Mutating a nanobody against a PepSY domain-containing protein

The target is a PepSY domain-containing protein from Naasia.

Target sequence: MIQLGTRWAYGATPPSRLTEDVVGIIRDVEVLALEEGGEGDADPRESMWTLTWLEGRPHATLEFITSTGVQYTVTVNSVTGAAEVLVTDDQAESDGWDD

Starting nanobody, numbered sequentially along the chain: DVQLVESGGGLVQAGGSLRVSCAASGRTIDDYVVGWFRQAPGKEREFVAAIVGSSGIMYYADSVKGRFTISRDSAKNTVYLQMNSLKPEDTAVYYCAAKDESKGRGPLRREKVDYWGQGTQVTVSS

A model of the two together, with the target as the first chain:
Amino acid sequence: MIQLGTRWAYGATPPSRLTEDVVGIIRDVEVLALEEGGEGDADPRESMWTLTWLEGRPHATLEFITSTGVQYTVTVNSVTGAAEVLVTDDQAESDGWDD
Amino acid sequence: DVQLVESGGGLVQAGGSLRVSCAASGRTIDDYVVGWFRQAPGKEREFVAAIVGSSGIMYYADSVKGRFTISRDSAKNTVYLQMNSLKPEDTAVYYCAAKDESKGRGPLRREKVDYWGQGTQVTVSS
């Protein structure tokens, strides 16, 4: 249940209060999540976004954990105001060396 | 080939600030996801922040939210990490890392990194 904000479906128009920069990043995150997929072939296109406002700043979280254990939150930098993405990672060992 | 050279590490007191730089050569950073990992003694290397060269999308690990800012200067082919409100637990070797955007525009994964720098030590004293 959304307590502090608005929810909308993956791919749907984000809330109008969000700036064009934030909306653009939301679209980019949708592409990234689709490319990564979820555990067990979970499809991010069935997911929802949740928007909350903390100290006047938006926090839009995609309710989807990627196959690599990552969840994305789109927000703005408290100093610069620029849109940015927070990455929550539950799997420290999955960050092993590639080479 | 891309070469990455970090600079700006050092010793700083808790609560202080430090800026580390990653100068790239060989290729423009505009074609790469470039960012930072760090490794504290006895711990796994962890993602800190990254910036997508083509779009400027910035990624941050939750542990550095609101304290660290990644940025770039395409003219100098350099990526910066501004570290504020430093804590002793931020003590680590900070590595610059890059991957070709053709491998995806997501945050850097250790297994997907194409190029690593040598690392620069950041020590935060209590």
């Amino acid at each position: 249940m959304i307590q502090l904000g608005t929810r909308w479906a993956y791919g749907a128009t984000p809330p109008s209060r969000l700036t064009e920069d934030v909306v653009g990043i939301i679209r980019d995150v949708e592409v990234l999540a689709l490319e990564e997929g979820g555990e067990g072939d979970a499809d991010p296109r069935e997911s929802m976004w949740t928007l909350t406002w903390l100290e006047g700043r938006p926090h839009a979280t995609l309710e989807f954990i990627t196959s690599t254990g990552v969840q994305y939150t789109v927000t703005v930098n408290s100093v610069t105001g620029a849109a940015e993405v927070l990455v929550t990672d539950d799997q420290a060992e999955s960050d092993g060396w590639d080479d | 080939d891309v070469q990455l050279v970090e600079s700006g590490g050092g010793l700083v007191q808790a609560g202080g600030s430090l800026r580390v730089s990653c100068a790239a050569s060989g290729r423009t950073i505009d074609d790469y996801v470039v960012g930072w990992f760090r490794q504290a003694p006895g711990k796994e290397r962890e993602f800190v922040a990254a910036i997508v060269g083509s779009s400027g999308i910035m990624y941050y690990a939750d542990s550095v939210k609101g304290r660290f800012t990644i940025s770039r200067d395409s003219a100098k082919n350099t990526v910066y990490l501004q570290m504020n409100s430093l804590k002793p637990e931020d003590t680590a070797v900070y590595y610059c890392a890059a991957k070709d955007e053709s491998k995806g525009r997501g945050p850097l994964r250790r297994e997907k990194v194409d190029y690593w720098g040598q690392g620069t030590q950041v020590t935060v004293s209590s």

All structures here are predicted, and every binding outcome is computed from them rather than measured.

1. What does p.Gly106Val do to the binder's affinity for the target? Result: Lowers it, the prediction says. In the starting design, Gly106 in the binder's CDR3 loop only grazes Leu32 and Glu36 on the target's helix. With valine, no binding arrangement is predicted with confidence. The loop may need glycine's flexibility.

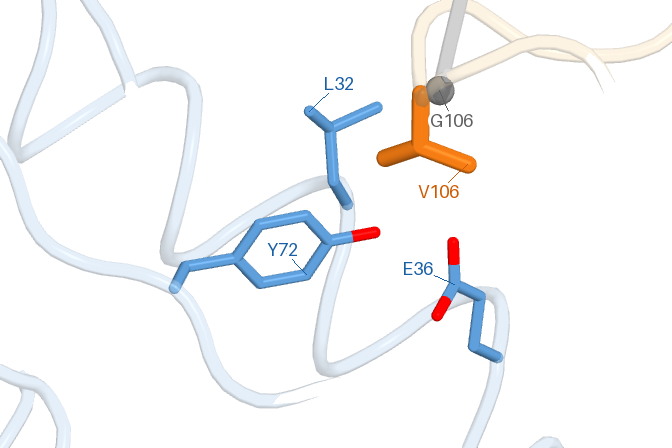
p.Gly106Val, laid onto the earlier pose near target Leu32, Glu36 and Tyr72, with the old side chain gray, the new one orange and target residues blue. Throughout, dashed lines are the polar contacts of just the one model drawn; only those that persist from model to model count as bonds in the text.

2. How does p.Met58Thr look for binding? Result: Poor; predicted binding deteriorates from the start. Met58, in the binder's CDR2, rests against target Glu84 and makes a backbone hydrogen bond with Val85 on a target strand. Threonine leaves the pose uncertain, perhaps because branching close to the backbone disturbs this pairing.

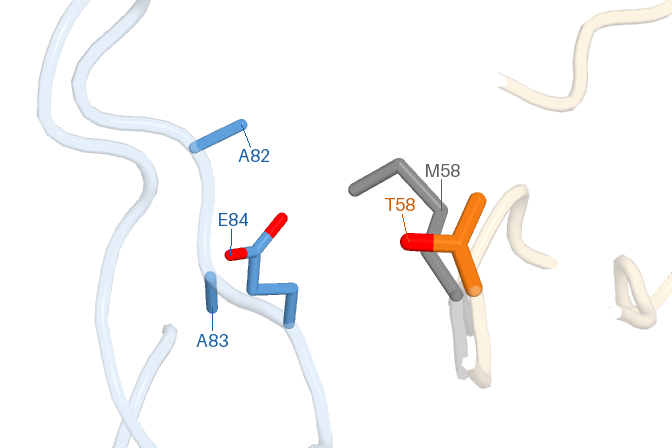
p.Met58Thr beside target Ala82, Ala83 and Glu84.

3. Is p.Met58Arg + p.Gly106Asn + p.Glu111Leu a help, a hindrance, or neither? Result: A predicted hindrance, compared with the start. Arginine might seem a good partner for target Glu84, but no reliable complex emerges. Binder Gly106 is replaced too, as is Glu111, which has no regular target contact, so the blame cannot be assigned.

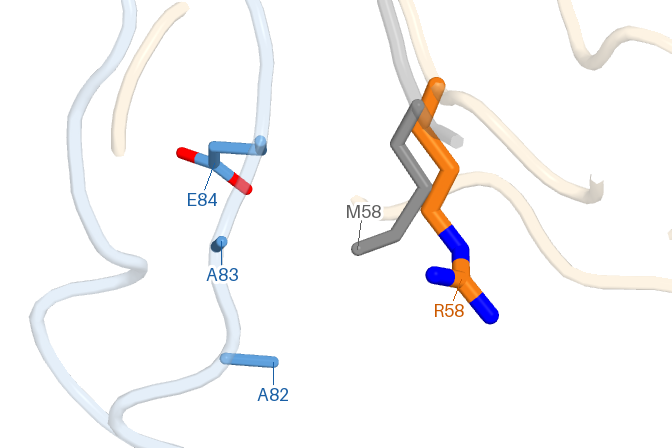
p.Met58Arg beside target Ala82, Ala83 and Glu84.

4. Is p.Tyr59Asn favourable or unfavourable for binding? Result: Strongly unfavourable in the model, relative to the start. The binder's Tyr59, in CDR2, lies against target Leu32, Tyr72, Val85 and Val87, a largely hydrophobic patch spanning helix and strands. Small, polar asparagine probably cannot cover it, and the binder's placement becomes unreliable.

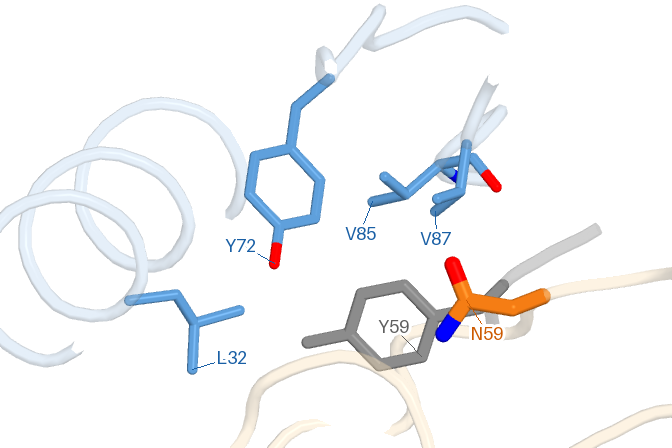
p.Tyr59Asn among target Leu32, Tyr72, Val85 and Val87.

5. Verdict on p.Tyr59Thr + p.Arg110Thr + p.Glu111Leu? Result: Predicted to be detrimental, against the start. Again the docking is uncertain. Binder residues 110 and 111 have no lasting hold on the target to lose, so removal of the Tyr59 ring is the likeliest cause.

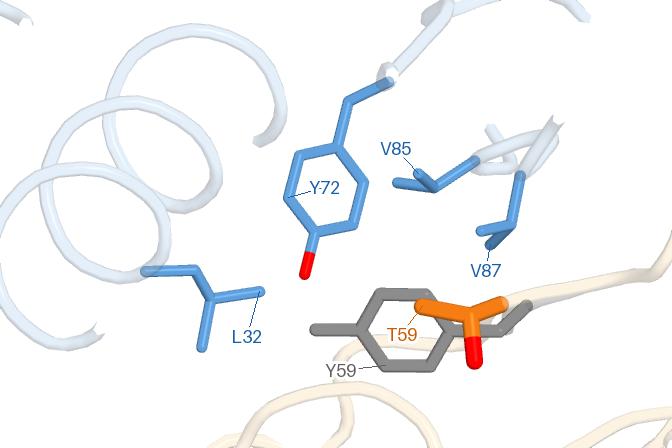
p.Tyr59Thr among target Leu32, Tyr72, Val85 and Val87.

6. What does p.Met58Tyr + p.Tyr59Ala + p.Glu111Tyr do to affinity? Result: Sharply lowers the expected affinity, and the starting design still leads. No dependable pose is found. A tyrosine at binder position 58 apparently cannot stand in for Tyr59, since neighbouring side chains on an extended backbone point opposite ways.

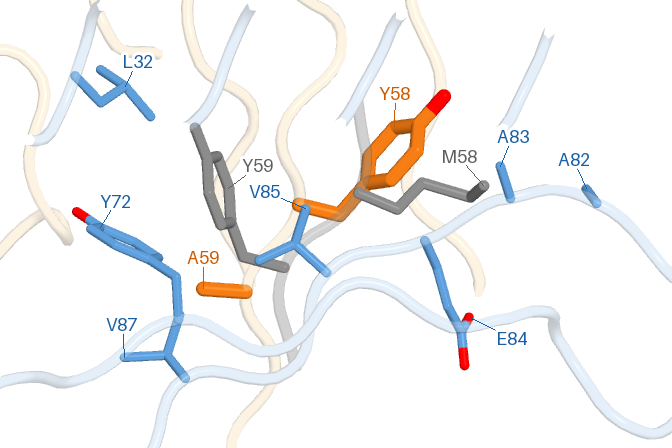
p.Met58Tyr + p.Tyr59Ala, with target Leu32, Tyr72, Glu84, Val85 and Val87.

7. How does p.Lys99Gln look for binding? Result: Promising: predicted binding improves, and this becomes the best design so far. Neither lysine nor glutamine at this CDR3 position touches the target consistently, so the contacts do not explain the gain.

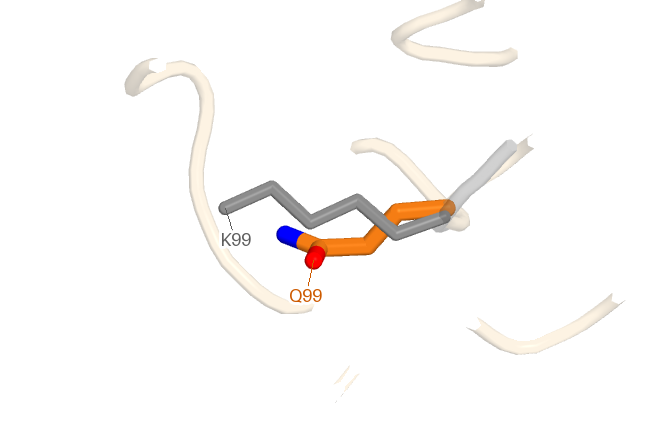
p.Lys99Gln, with no target residue close enough to draw.

8. Does p.Met58His + p.Pro107Met help or hinder binding? Result: It hinders, by the computed comparison with design 7. Binder His58 keeps the backbone bond to target Val85. In CDR3, Pro107 sits against target Tyr72 and Val87, whereas methionine here meets Val70 and Val87. Either mutation could be responsible.

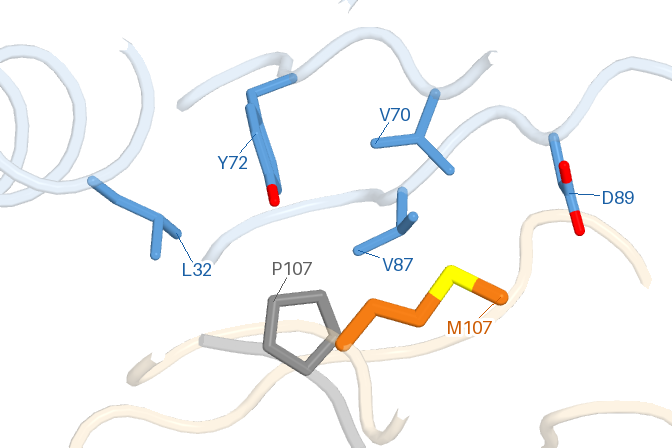
p.Pro107Met near target Val70, Tyr72 and Val87.

9. Is p.Ile57Thr + p.Met58Gly favourable or unfavourable? Result: Strongly favourable in the prediction; both mutations join Gln99 in the best design so far. Binder Ile57 contacts Ile25 and Asp28 on the target's helix, while threonine keeps only Ile25. Gly58 retains the bond to target Val85, which needs no side chain. Glycine may let CDR2 settle more easily along the strand, though the two mutations are not tested separately.

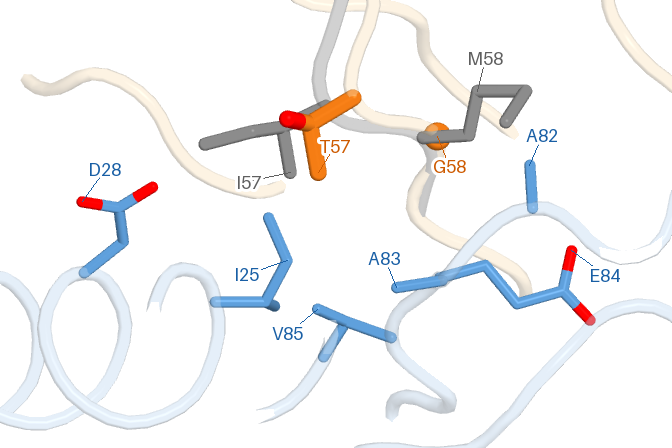
p.Ile57Thr + p.Met58Gly, with target Ile25, Asp28, Glu84 and Val85.

10. Verdict on p.Gly58Ile + p.Gly106Phe + p.Arg109Tyr? Result: Highly detrimental to modelled binding, against design 9. Binder Ile58 keeps its backbone bond, and Phe106 spreads over target Asp28, Val31, Leu32 and Glu35. However, binder Pro107 leaves target Tyr72 and Val87 for Leu32. Tyr109 still meets target Thr68 but loses arginine's salt bridge to Glu36. The added helix contact does not seem to repay these changes.

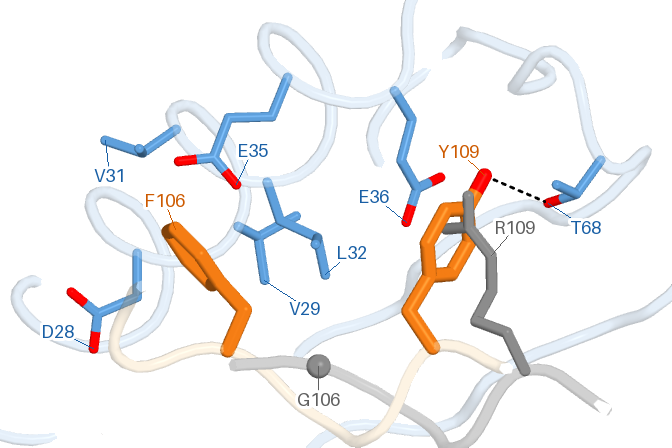
p.Arg109Tyr + p.Gly106Phe, with target Asp28, Val31, Leu32, Glu35, Glu36 and Thr68.

11. What does p.Gly58Asn + p.Glu111Asp do to affinity? Result: Predicted affinity falls below that of design 9. The bond from binder residue 58 to target Val85 survives, and residue 111 stays out of steady contact. The contacts offer no explanation, although the loss fits a preference for glycine at 58.

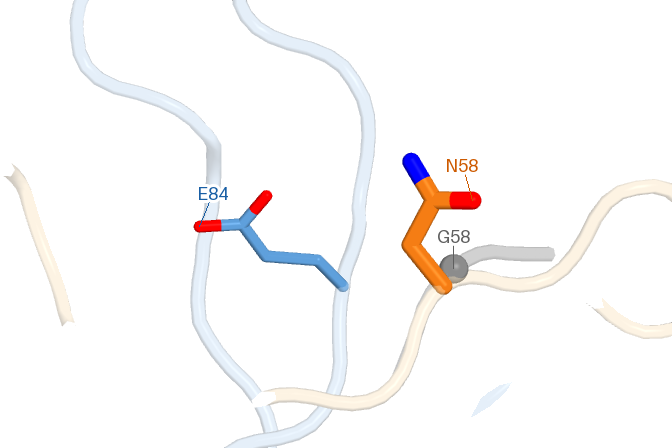
p.Gly58Asn beside target Glu84.

12. How does p.Tyr32Phe + p.Gly58Ala + p.Asp100Ser look for binding? Result: Very poor; computed binding drops far below design 9. Binder positions 32, in CDR1, and 100, in CDR3, have no stable target contact before or after, and Ala58 still bonds to target Val85. The cause may lie in loop shape, since these contacts are unchanged.

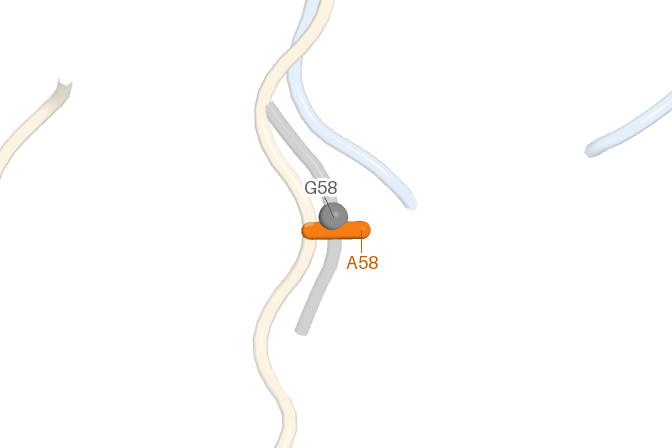
p.Gly58Ala, with no target residue near enough to show.

13. Is p.Thr57His a help, a hindrance, or neither? Result: A hindrance to expected binding, relative to design 9. The binder's histidine keeps the contact with target Ile25 and adds a hydrogen bond to Asp21. An exposed hydrogen bond often earns little because water competes for it, and the larger ring may fit less comfortably.

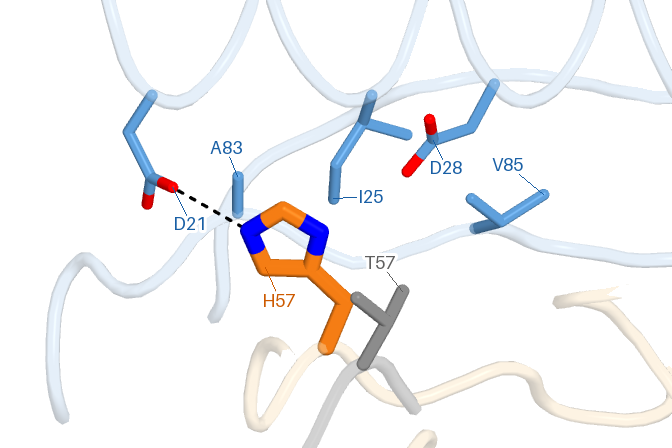
p.Thr57His near target Asp21, Ile25 and Asp28.

14. Is p.Gly58Ala + p.Gly106Ile favourable or unfavourable? Result: Predicted to be very unfavourable next to design 9. Binder Ala58 keeps its backbone bond and Ile106 presses on target Leu32, but the binder shifts and its Pro107 loses target Val87. Replacing these glycines may force a less comfortable fit.

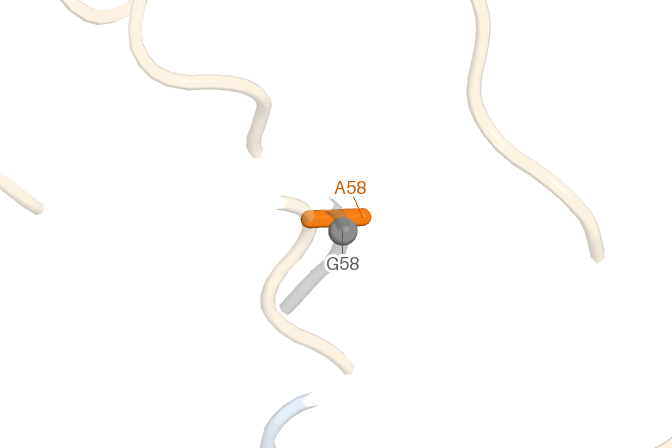
p.Gly58Ala, shown without target residues because none is close enough.

15. Verdict on p.Gly104Tyr + p.Arg105Lys + p.Pro107Met? Result: Beneficial in the model; added to design 9, these make the best design so far. In CDR3, position 104 trades a faint touch on target Glu35 for one on Glu36, and Lys105 now brushes target Leu32 and Glu35. Binder Met107 keeps target Tyr72, gives up Val87 and gains a hydrogen bond from its backbone to Glu36. Proline lacks a backbone NH, so freeing one may help. Yet Met107 also appears in the unsuccessful design 8 and cannot take sole credit.

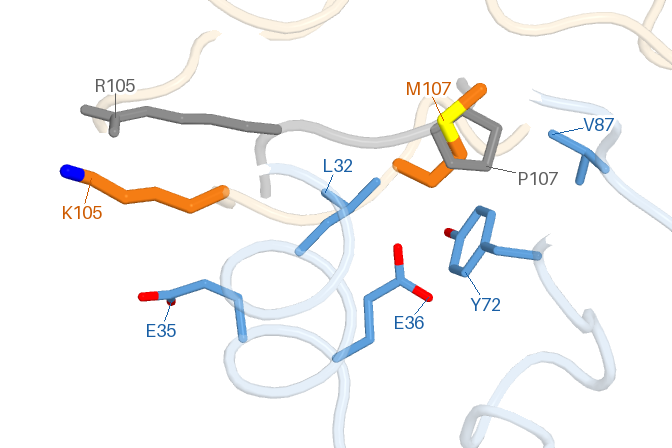
p.Pro107Met + p.Arg105Lys near target Leu32, Glu35, Glu36, Tyr72 and Val87, with the old binder laid onto the new pose.

16. What does p.Tyr104Phe + p.Gly106Tyr do to affinity? Result: Lowers the modelled affinity from design 15. Both rings lie on the target's helix, Phe104 against Leu32 and Glu35, and Tyr106 against Asp28, Val31 and Leu32. Binder Met107 gains target Val87 but loses its bond to Glu36, while binder Tyr59 and Arg109 let go of target Tyr72 and Thr68, respectively. The new packing seems to displace more useful contacts.

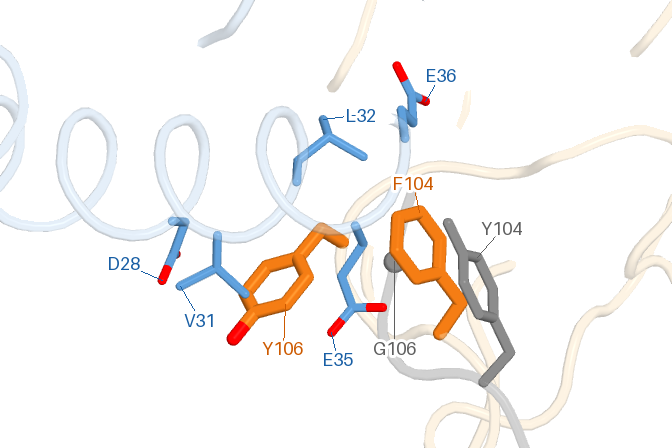
p.Gly106Tyr + p.Tyr104Phe near target Asp28, Val31, Leu32, Glu35 and Glu36, with the old binder laid onto the new pose.

17. How does p.Ser55Val + p.Gly58Asn + p.Tyr59Leu look for binding? Result: Very poor; predicted binding falls well short of design 15. Binder Val55 loses serine's light touch on target Ile25 and Asp28, while Asn58 keeps its backbone bond. Leu59 reaches target Val85 and Val87 but no longer Leu32 or Tyr72, suggesting that hydrophobicity alone is insufficient. Binder Arg109 leaves target Thr68. New links from binder Tyr104 and Arg109 to target Glu36, and from Met107 to Val87, do not compensate.

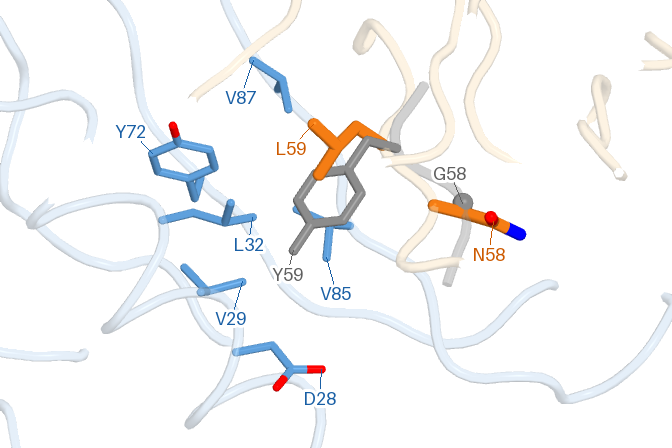
p.Tyr59Leu + p.Gly58Asn, with target Leu32, Tyr72, Val85 and Val87.

18. Does p.Ser55Arg + p.Tyr59Gly + p.Tyr104Lys help or hinder? Result: It greatly hinders computed binding, against design 15. Binder Arg55 meets target Gly24 and Ile25 and forms a salt bridge with Asp28, while Lys104 only skims the helix. Binder Thr57 and Gly106 also pick up target Glu84 and Glu35, respectively. But Gly59 scarcely reaches the target's Val85 and Val87, and losing the ring probably outweighs every gain.

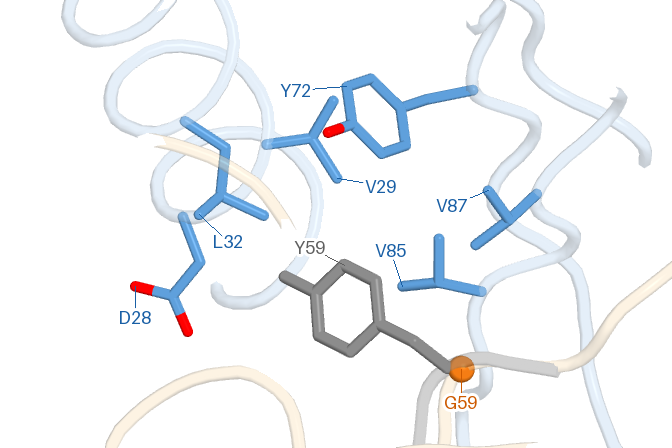
p.Tyr59Gly near target Leu32, Tyr72, Val85 and Val87.

19. Is p.Thr57Asn + p.Gly106Ala favourable or unfavourable? Result: Strongly unfavourable, as predicted against design 15. The binder can no longer be placed confidently. Asparagine lacks the methyl group that may suit Thr57 to target Ile25, and alanine restricts the backbone at binder position 106. Either or both could matter.

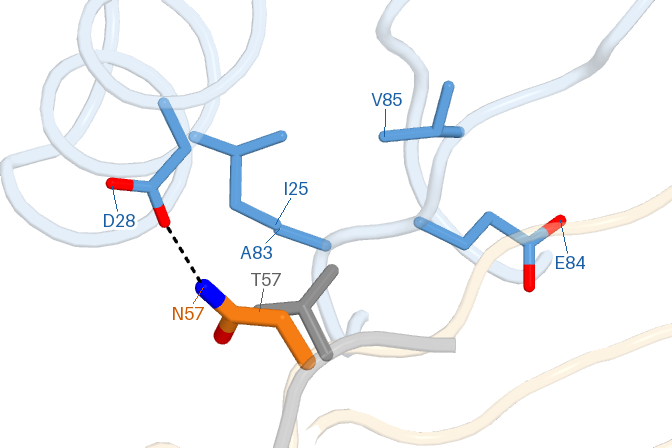
p.Thr57Asn near target Ile25, Asp28 and Val85.

The best design overall is design 15, carrying p.Ile57Thr + p.Met58Gly + p.Lys99Gln + p.Gly104Tyr + p.Arg105Lys + p.Pro107Met. Its interface is modelled with confidence, and its predicted binding is far better than the start's.

Final sequence: DVQLVESGGGLVQAGGSLRVSCAASGRTIDDYVVGWFRQAPGKEREFVAAIVGSSGTGYYADSVKGRFTISRDSAKNTVYLQMNSLKPEDTAVYYCAAQDESKYKGMLRREKVDYWGQGTQVTVSS

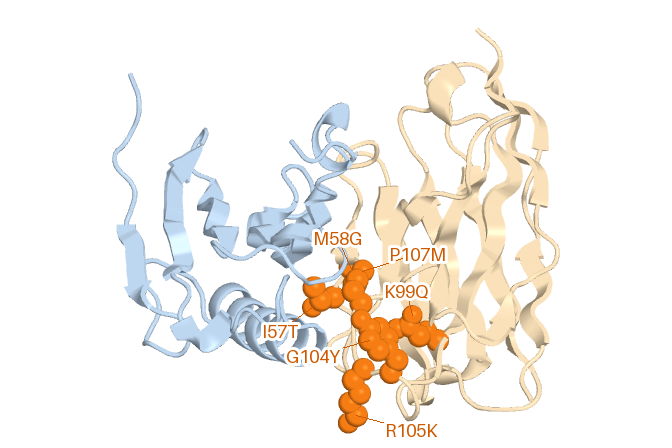
The final complex, with the target pale blue, the binder pale orange and side chains that differ from the start as orange spheres.

What does this target want from a binder? The predictions favour backbone pairing along its strand, with binder Gly58 bonding to target Val85, and binder Tyr60 to Val85 and Val87. They also favour a large aromatic side chain at binder position 59, covering target Leu32, Tyr72, Val85 and Val87; every design replacing that tyrosine fares worse. Binder Phe47, Val52 and Lys65, never mutated, add packing on target Val87, Leu32 and Leu86, respectively.

Around this core, the predictions favour compact threonine at binder position 57 against target Ile25, and glycine at 58 and 106. In CDR3, the preferred combination has Met107 on target Tyr72 with its backbone bonded to Glu36, Tyr104 and Lys105 alongside, and Arg109 reaching target Thr68. Gln99 helps for reasons the contacts do not reveal. Several of these preferences rest on mutations made together.

The predictions argue against shrinking Tyr59, adding side chains at 58 or 106, and pursuing extra helix packing or salt bridges at the expense of the hydrophobic patch.